User: The target is a response regulator from Halalkalibacter oceani, possibly a single domain of it: MERILICDDSRFIRSVLKDIFVKLGHTVIDEVSNGAEAIQAYEYYQPSLVTLDLEMPGIDGIRALQLLVTSFPKAKVIIISGNRNKELLFESLRSGAKYYISKPVTEDKIIDAFRKLNISTS

The starting design is a 66-residue minibinder: MPKNLSKEERKVLRRAIRLKKRMEKEGPGVFKKYSPKDYREMFESLSFAIENGDISMLRFILSLPQ

Modelled complex:
């Protein structure tokens, strides 16, 4: 059972992710809408998993990813993004992301990611 | 598109198609509590779910307050 922090400035995307994660038997411990909030929430809640949107206003998603991984080396971060740029994909993984999911988000994409990361899908 | 949709699942799909048409015609006002970015994300998710017969996603979107 994972304790998940969702970081995305879209209320719709956060609600989709929460619905899927709860159906798969996990807990969403907090939802934040920018990278600075993600850092603060990670420190407070110590989540087992973070989902991070790369397309947020303010501090950009790659910068937030780098700060999360640098500040919390054990952090497991899944990137969720609508940008299909392969350079951004490779930079995310090089910066420490564990997996990359393209929008639109679907249950099947989440299940595929979780299986790859040995996270329960039942 | 799944071929073996139940009667209820076909009803869900028809409701989703009507919602998509409303969103195309009326624009962001269909979902009053959502930002323009949310509206774009929702429209893209709805369209994808219709194209792939993702009834679970369609039920979820249809349940959101308008």
């Amino acid at each position: 059972m994972e304790r998940i922090l969702i970081c995305d400035d879209s209320r719709f995307i956060r609600s989709v992710l929460k619905d899927i994660f709860v159906k798969l038997g996990h807990t969403v411990i907090d939802e934040v809408s920018n990278g600075a909030e993600a850092i603060q929430a990670y420190e407070y809640y110590q989540p087992s998993l973070v989902t991070l949107d790369l397309e947020m206003p303010g501090i950009d998603g790659i910068r937030a990813l780098q700060l999360l991984v640098t500040s919390f080396p054990k952090a497991k971060v899944i990137i969720i993004s609508g940008n299909r740029n392969k350079e951004l994909l490779f930079e995310s993984l090089r910066s420490g992301a564990k997996y990359y999911i393209s929008k639109p988000v679907t249950e099947d994409k989440i299940i595929d990611a979780f299986r790859k990361l040995n996270i329960s899908t039942s | 598109m799944p071929k073996n949709l139940s009667k209820e699942e076909r009803k869900v799909l028809r409701r989703a198609i009507r919602l998509k048409k409303r969103m195309e015609k009326e624009g962001p006002g269909v979902f009053k509590k959502y930002s323009p970015k949310d509206y774009r994300e929702m429209f893209e998710s709805l369209s994808f779910a219709i194209e792939n017969g993702d009834i679970s996603m369609l039920r979820f979107i249809l349940s959101l307050p308008q």

Where do they meet?

Advisor: The target presents a helix carrying Arg11, Phe12, Ile13, Ser15, Val16 and Asp19. Nearby lie Ser10, an acidic cluster of Asp8, Asp9, Asp53 and Glu55, and a loop running from Lys103 to Thr106. The binder covers this site with its second and third helices and adjoining loops. All structures and outcomes here are computed predictions, and real binding may differ.

User: For the first trial, would F60A make the binder better?

Advisor: Probably not; it looks far worse. Phe60, in the binder's third helix, lies across the target's Ser15, Val16 and Asp19, whereas alanine only grazes Asp19. Removing the ring likely leaves this stretch of helix poorly covered. The starting design remains the current lead.

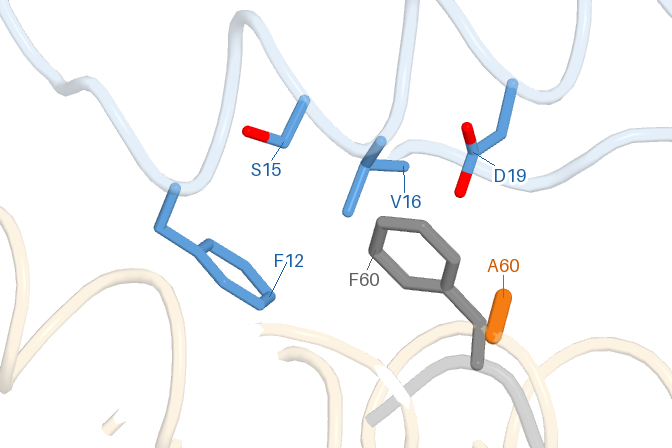
F60A near the target's Ser15, Val16 and Asp19, with the old side chain gray, the new one orange and target residues blue. The close-ups each come from a single predicted structure, whose polar contacts are dashed; the text counts only contacts that most of the models share.

User: Is binding lower or higher after S45I, F60W and I61E together?

Advisor: Much lower, by prediction. In the current lead, the binder's Ser45 and Ile61 touch the target's Phe12, and Phe60 lies close by. The variant cannot be placed reliably, so its contacts are unknown. Crowding and a charge beside the Phe12 ring are plausible causes, but cannot be separated.

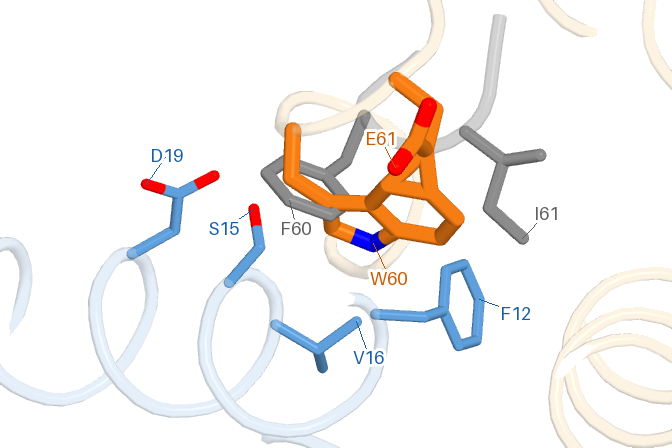
F60W and I61E with the target's Phe12, Ser15, Val16 and Asp19.

User: Would the Y34F variant bind less well than the current lead?

Advisor: No, it is predicted to bind better. Tyr34, in a binder loop, rests against the target's Arg11 and Phe12, while phenylalanine keeps only the Phe12 contact. Dropping the hydroxyl may suit a nonpolar neighbor, though the contacts alone don't explain the gain. This variant becomes the current lead.

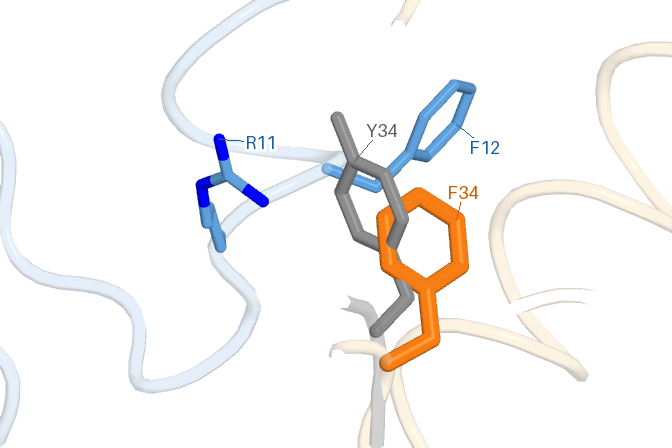
Y34F beside the target's Arg11 and Phe12.

User: Would you expect K33D, E41Q and M42I to destabilize the complex?

Advisor: No, stability likely stays about the same. Binder Lys33 only brushes the target's Arg11, while Asp33 makes a backbone hydrogen bond to it. In the binder's second helix, Gln41 loses the salt bridge Glu41 makes with target Lys103, and Ile42 touches target Phe12 as methionine does. Gains and losses may cancel, and none of these mutations is kept.

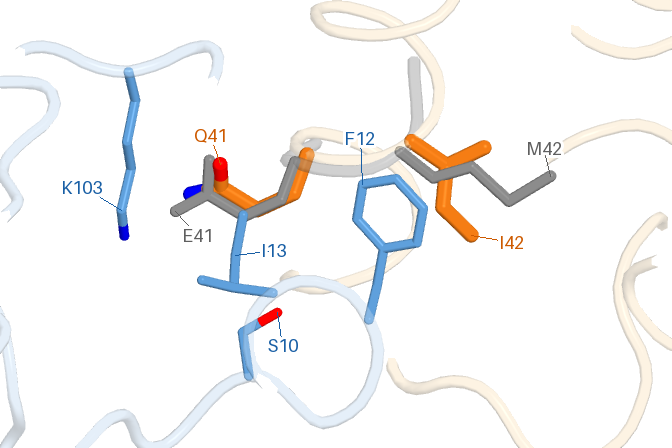
E41Q and M42I with the target's Phe12, Ile13 and Lys103.

User: How would you describe the impact of D38E on binding?

Advisor: Negligible, most likely. Asp38, in the binder's second helix, hydrogen bonds to the target's Ser10 and the backbone of Arg11 and Phe12. The longer glutamate gains a salt bridge with Arg11 but gives up the bonds to Ser10 and Phe12. It looks like an even trade, and the current lead stands.

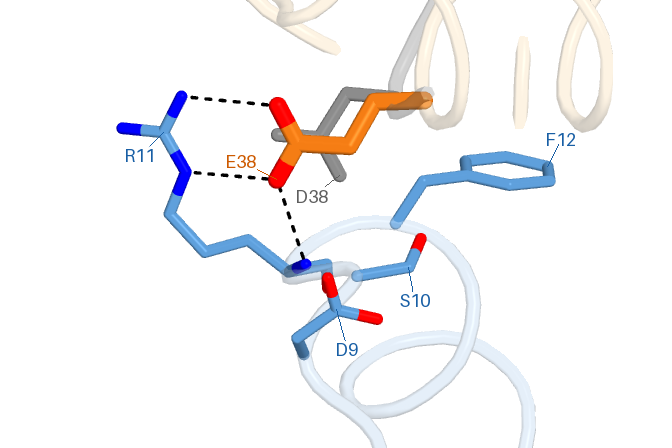
D38E beside the target's Ser10, Arg11 and Phe12.

User: If R40K, F60E and I61V went in, would the complex be more or less stable?

Advisor: Far less stable, the model suggests. Binder Lys40 loses the salt bridge that arginine makes with target Glu55. Glu60 hydrogen bonds to the target's Ser15, but replaces a ring with a negative charge near Asp19. Val61 still touches target Phe12. Repulsion and the lost bridge could both contribute.

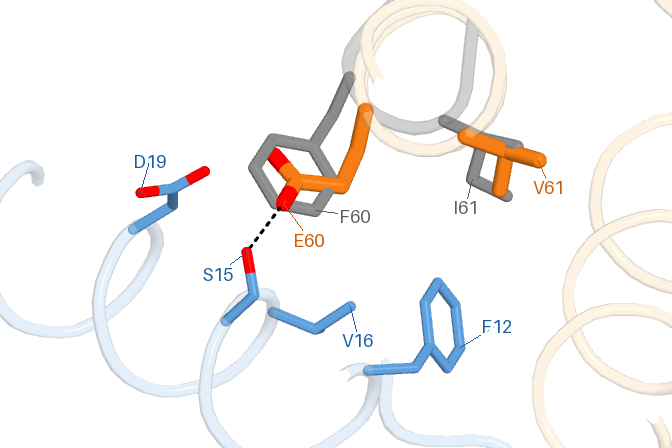
F60E and I61V with the target's Phe12, Ser15, Val16 and Asp19.

User: Would E41Q alone make the binder better?

Advisor: Probably not; it looks worse. Binder Glu41 lies against the target's Phe12, Ile13 and Lys103 and pairs with the lysine's charge. Neutral glutamine retains only Ile13. The salt bridge thus seems valuable, and K33D, M42I or both may offset its loss in the earlier combination.

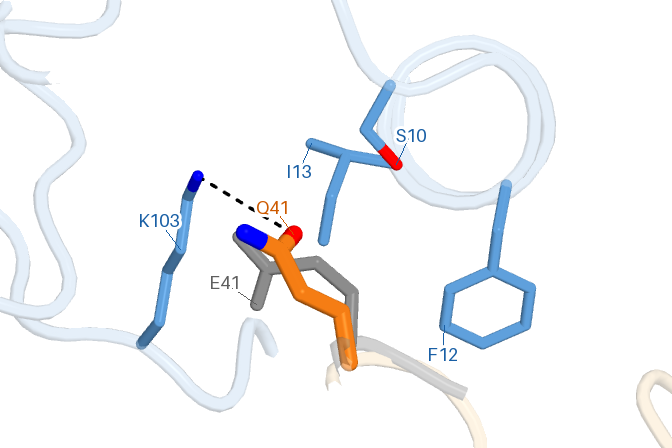
E41Q near the target's Phe12, Ile13 and Lys103.

User: Is binding lower or higher with K37F, S45I and I61W?

Advisor: The prediction is much lower, with no trustworthy arrangement of the complex. Lys37, in the binder's second helix, forms salt bridges with the target's Asp8, Asp9 and Asp53, which phenylalanine cannot do. The other mutations add bulk beside target Phe12. Any of them could be responsible.

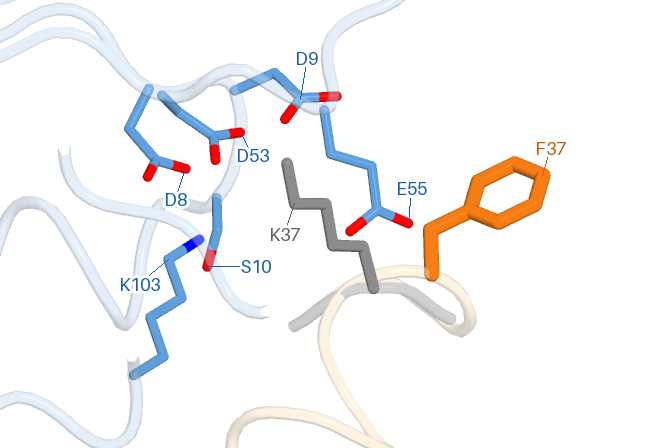
K37F, laid onto the earlier design's pose, with the target's Asp8, Asp9, Asp53 and Glu55.

User: Would the F60H variant bind less well than the current lead?

Advisor: Yes, it is expected to bind less well. Like phenylalanine, binder His60 covers the target's Ser15, Val16 and Asp19, and it adds a hydrogen bond to Ser15. The contacts don't account for the decline, though a smaller, more polar ring may fit Val16 less well in this setting.

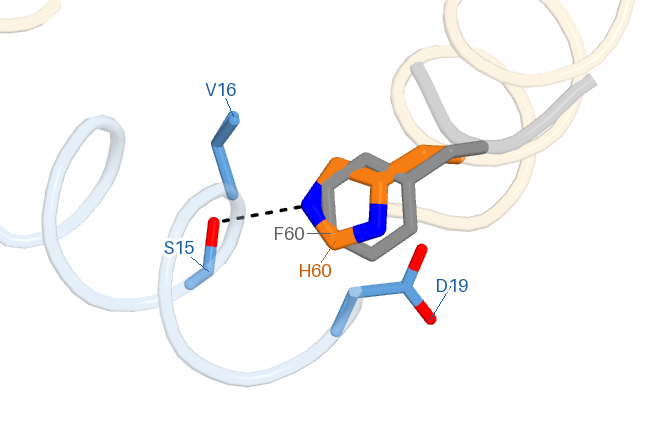
F60H against the target's Ser15, Val16 and Asp19.

User: Would you expect D38E, M42I and F60H together to destabilize the complex?

Advisor: No, the complex is likely stabilized. Binder Glu38 forms a salt bridge with target Arg11, and Ile42 takes over methionine's contact with Phe12. His60 now reaches the target's Phe12 and hydrogen bonds to both Ser15 and Asp19. Neither D38E nor F60H helps alone, and M42I is not isolated, so the gain belongs to the combination, perhaps through a subtly different fit. This becomes the current lead.

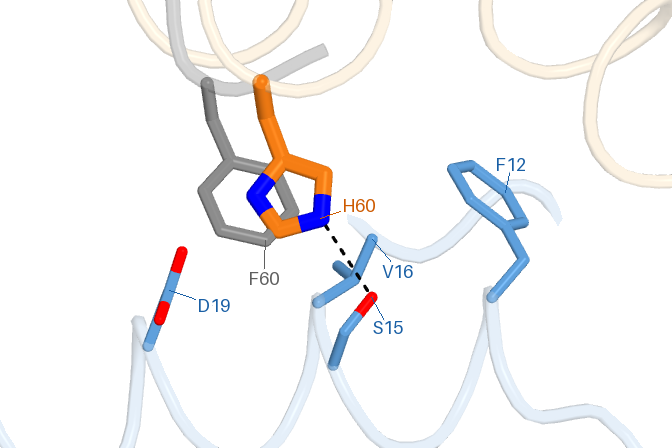
F60H with the target's Phe12, Ser15, Val16 and Asp19.

User: What impact would K33E, K37L and E44D have on binding?

Advisor: Negative, most likely. Binder Leu37 has no lasting contact with the acidic cluster that lysine engages. Glu33 gains a salt bridge to the target's Arg11, but Glu38 loses its own. Binder position 44 only skims target Pro104 either way. The missing lysine is the likeliest cause, though this trial doesn't isolate it.

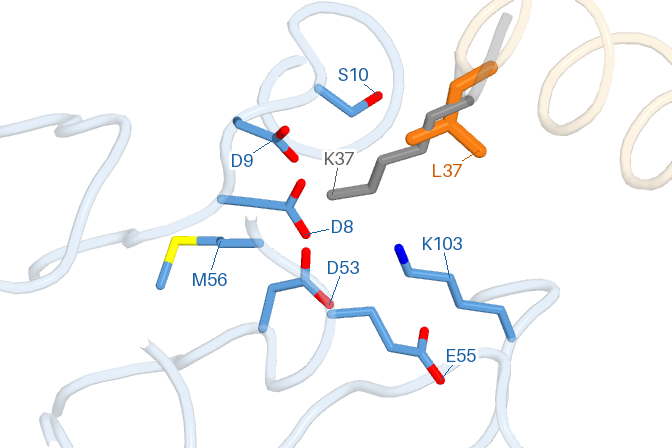
K37L near the target's Asp8, Asp9, Asp53 and Glu55.

User: With just K37E, would the complex be more or less stable?

Advisor: Less stable, by prediction. The binder's Lys37 bridges to the target's Asp8, Asp9 and Asp53 and hydrogen bonds to the backbone of Glu55. Glutamate keeps none of this, as expected for an acid facing other acids. The pocket seems to want a positive charge, despite the target's own Lys103 nearby.

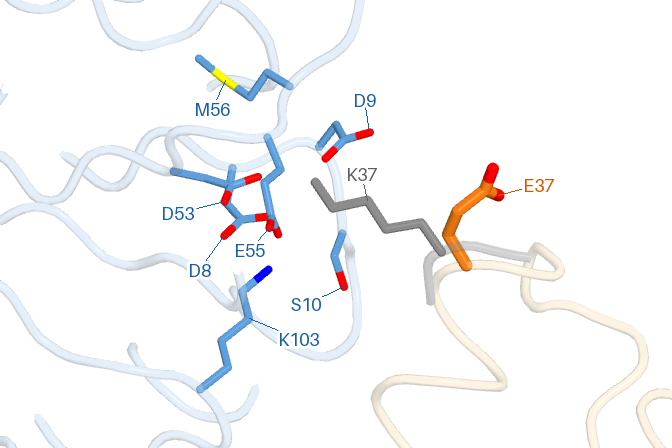
K37E facing the target's Asp8, Asp9, Asp53 and Lys103.

User: Would I42A, F48V and L64R improve the binder?

Advisor: Probably not; it looks much worse. Binder Ala42 still touches target Phe12, but with less surface. Val48 keeps the target's Pro104 and loses Thr106. Arg64, in the binder's final loop, meets the target's Phe12 and Ser15, putting a charged residue where leucine sits. Binder Glu41 and His60 also lose touch with Phe12. Poorer nonpolar packing overall is a reasonable explanation.

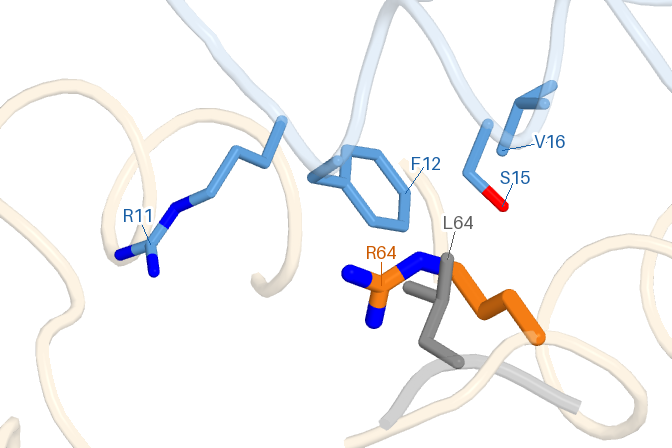
L64R near the target's Phe12 and Ser15, with the old binder laid onto the new pose.

User: Is binding lower or higher after K37Y?

Advisor: It is modeled as lower. Binder Tyr37 hydrogen bonds to the target's Lys103, but loses the lysine's salt bridges to the aspartates. A neutral hydrogen bond apparently cannot replace that charge pairing, so the current lead keeps Lys37.

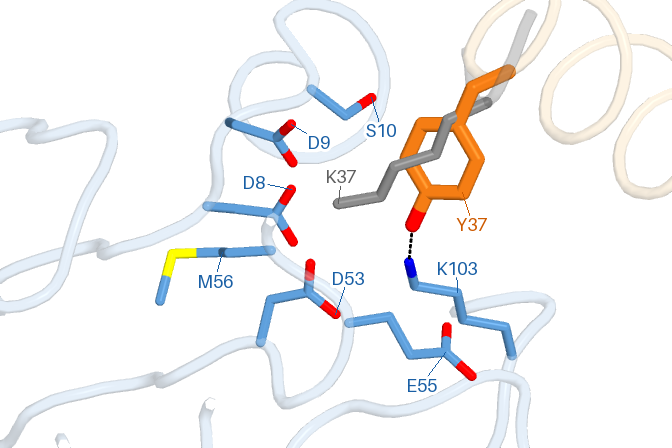
K37Y with the target's Asp8, Asp9, Asp53 and Lys103.

User: Would a variant with K37E, F48Y and D54S bind less well than the current lead?

Advisor: Yes, far less well in the prediction. Binder Glu37 again fails to engage the acidic cluster. Tyr48 preserves phenylalanine's contacts with the target's Pro104 and Thr106, while Ser54, in a binder loop, loses aspartate's faint touch on Thr106. The drop exceeds that of K37E alone, suggesting a further cost from one or both partners that the contacts don't explain.

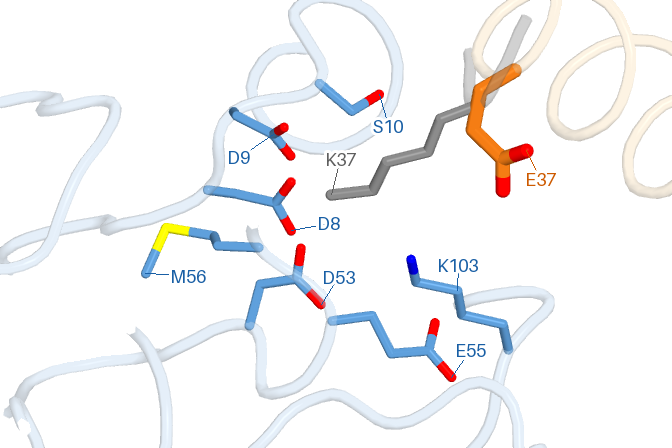
K37E near the target's Asp8, Asp9, Asp53 and Glu55.

User: Would you expect S45A to destabilize the complex?

Advisor: No, its stability is likely about unchanged. Serine and alanine both touch the target's Phe12 from the binder's second helix, so the hydroxyl appears dispensable. The current lead retains serine.

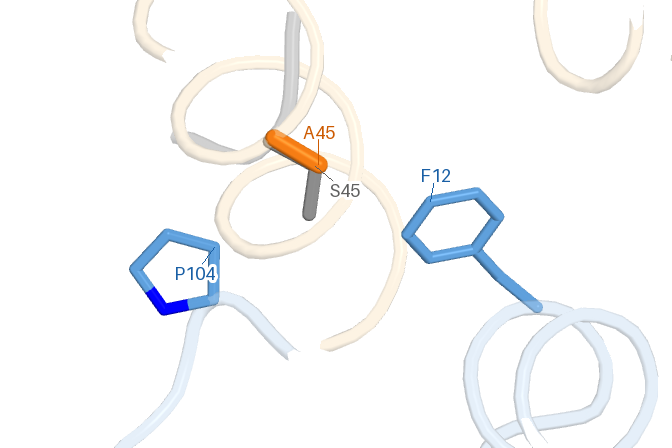
S45A beside the target's Phe12 and Pro104.

User: How would E41G, S45D and I61M affect binding?

Advisor: Very negatively, most likely, and the variant has no dependable placement. Glycine removes the binder side chain that pairs with target Lys103, and may loosen the helix. Asp45 would put a charge by target Phe12, while Met61 alters another contact with that ring. Their shares of the loss are unknown.

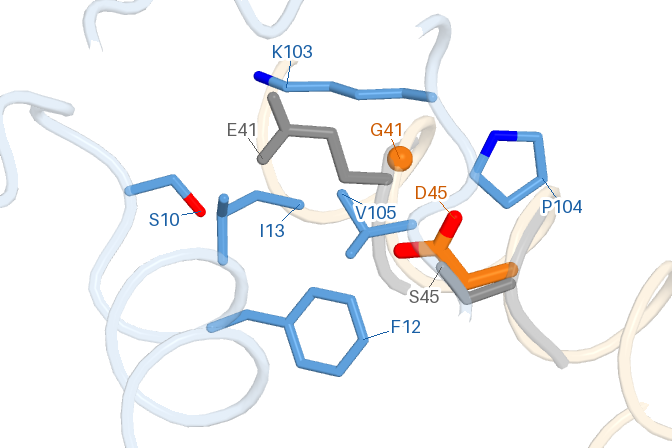
E41G and S45D, laid onto the earlier design's pose, with the target's Ser10, Phe12, Ile13 and Lys103.

User: If E41F went in, would the complex be more or less stable?

Advisor: It is predicted to be much less stable, and its geometry is uncertain. In the current lead, Glu41 hydrogen bonds to the target's Ser10, pairs with Lys103 and nestles against Phe12 and Ile13. Phenylalanine can make neither polar interaction and may be too bulky for the space.

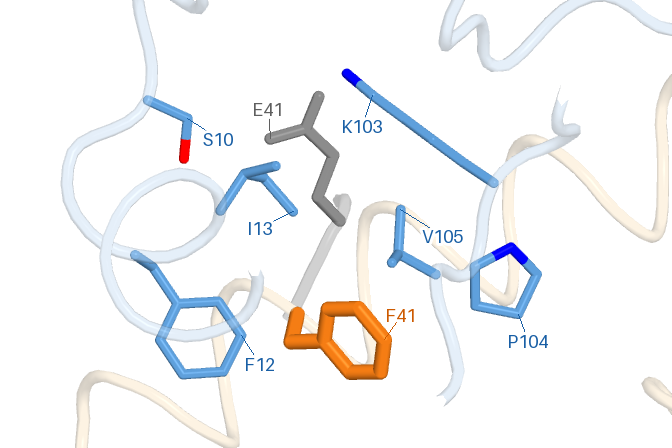
E41F with the target's Ser10, Phe12, Ile13 and Lys103.

User: Would F34L, E41K and S45Q make the binder better?

Advisor: Probably not; it looks far worse. Binder Leu34 loses phenylalanine's contact with target Arg11. Lys41 turns the attraction to target Lys103 into likely repulsion, and binder Lys37 loses its bridge to Asp8. Gln45 adds contact with the target's Pro104 and a hydrogen bond to the Val105 backbone, apparently too little to compensate. The charge reversal is a suspect, but is not isolated.

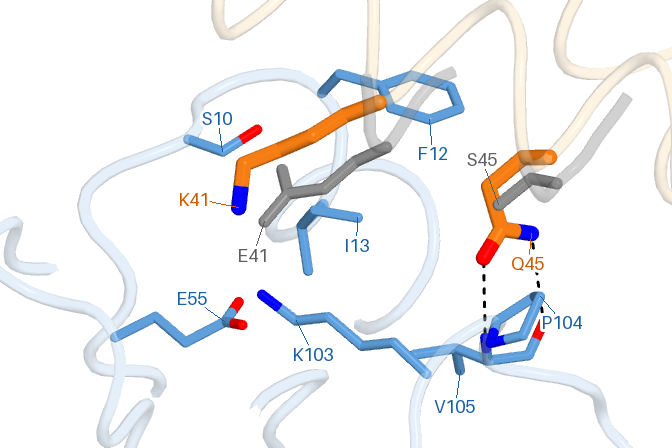
E41K and S45Q with the target's Phe12, Lys103, Pro104 and Val105.

User: Which design comes out best overall?

Advisor: The one carrying Y34F, D38E, M42I and F60H. It is predicted to bind far better than the starting design, with a confidently modeled interface.

Its sequence is: MPKNLSKEERKVLRRAIRLKKRMEKEGPGVFKKFSPKEYREIFESLSFAIENGDISMLRHILSLPQ

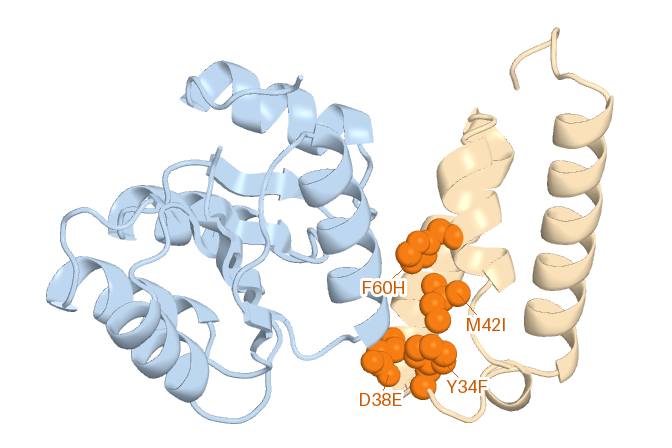
The whole final complex, with the target pale blue, the binder pale orange and side chains that differ from the start as orange spheres.

User: So what does this target want from a binder?

Advisor: The predictions favor a nonpolar cradle around the target's Phe12, flanked by matched charges. Binder Ile42, Ile61 and Leu64 line that cradle, along with a small residue at 45, either serine or alanine. Met57 covers target Val16, and Phe48 covers Pro104 and Thr106. These nonpolar roles rest on contacts and combined mutations, so they are less certain individually.

The clearest charge preferences are binder Lys37 for the target's aspartate cluster and Glu41 for its Lys103. Binder Arg40 and Glu38 add salt bridges to target Glu55 and Arg11, although aspartate at 38 does about as well when compared directly.

At binder position 34, phenylalanine is favored over tyrosine. Position 60 appears to need a ring over the target's Ser15 and Val16: phenylalanine serves, while histidine comes out ahead only alongside Glu38 and Ile42.

The predictions argue against removing or reversing the charges at binder positions 37 and 41, or shrinking 60 to alanine. More tentatively, they disfavor an acid facing the target's Asp19, and extra bulk or charge around its Phe12.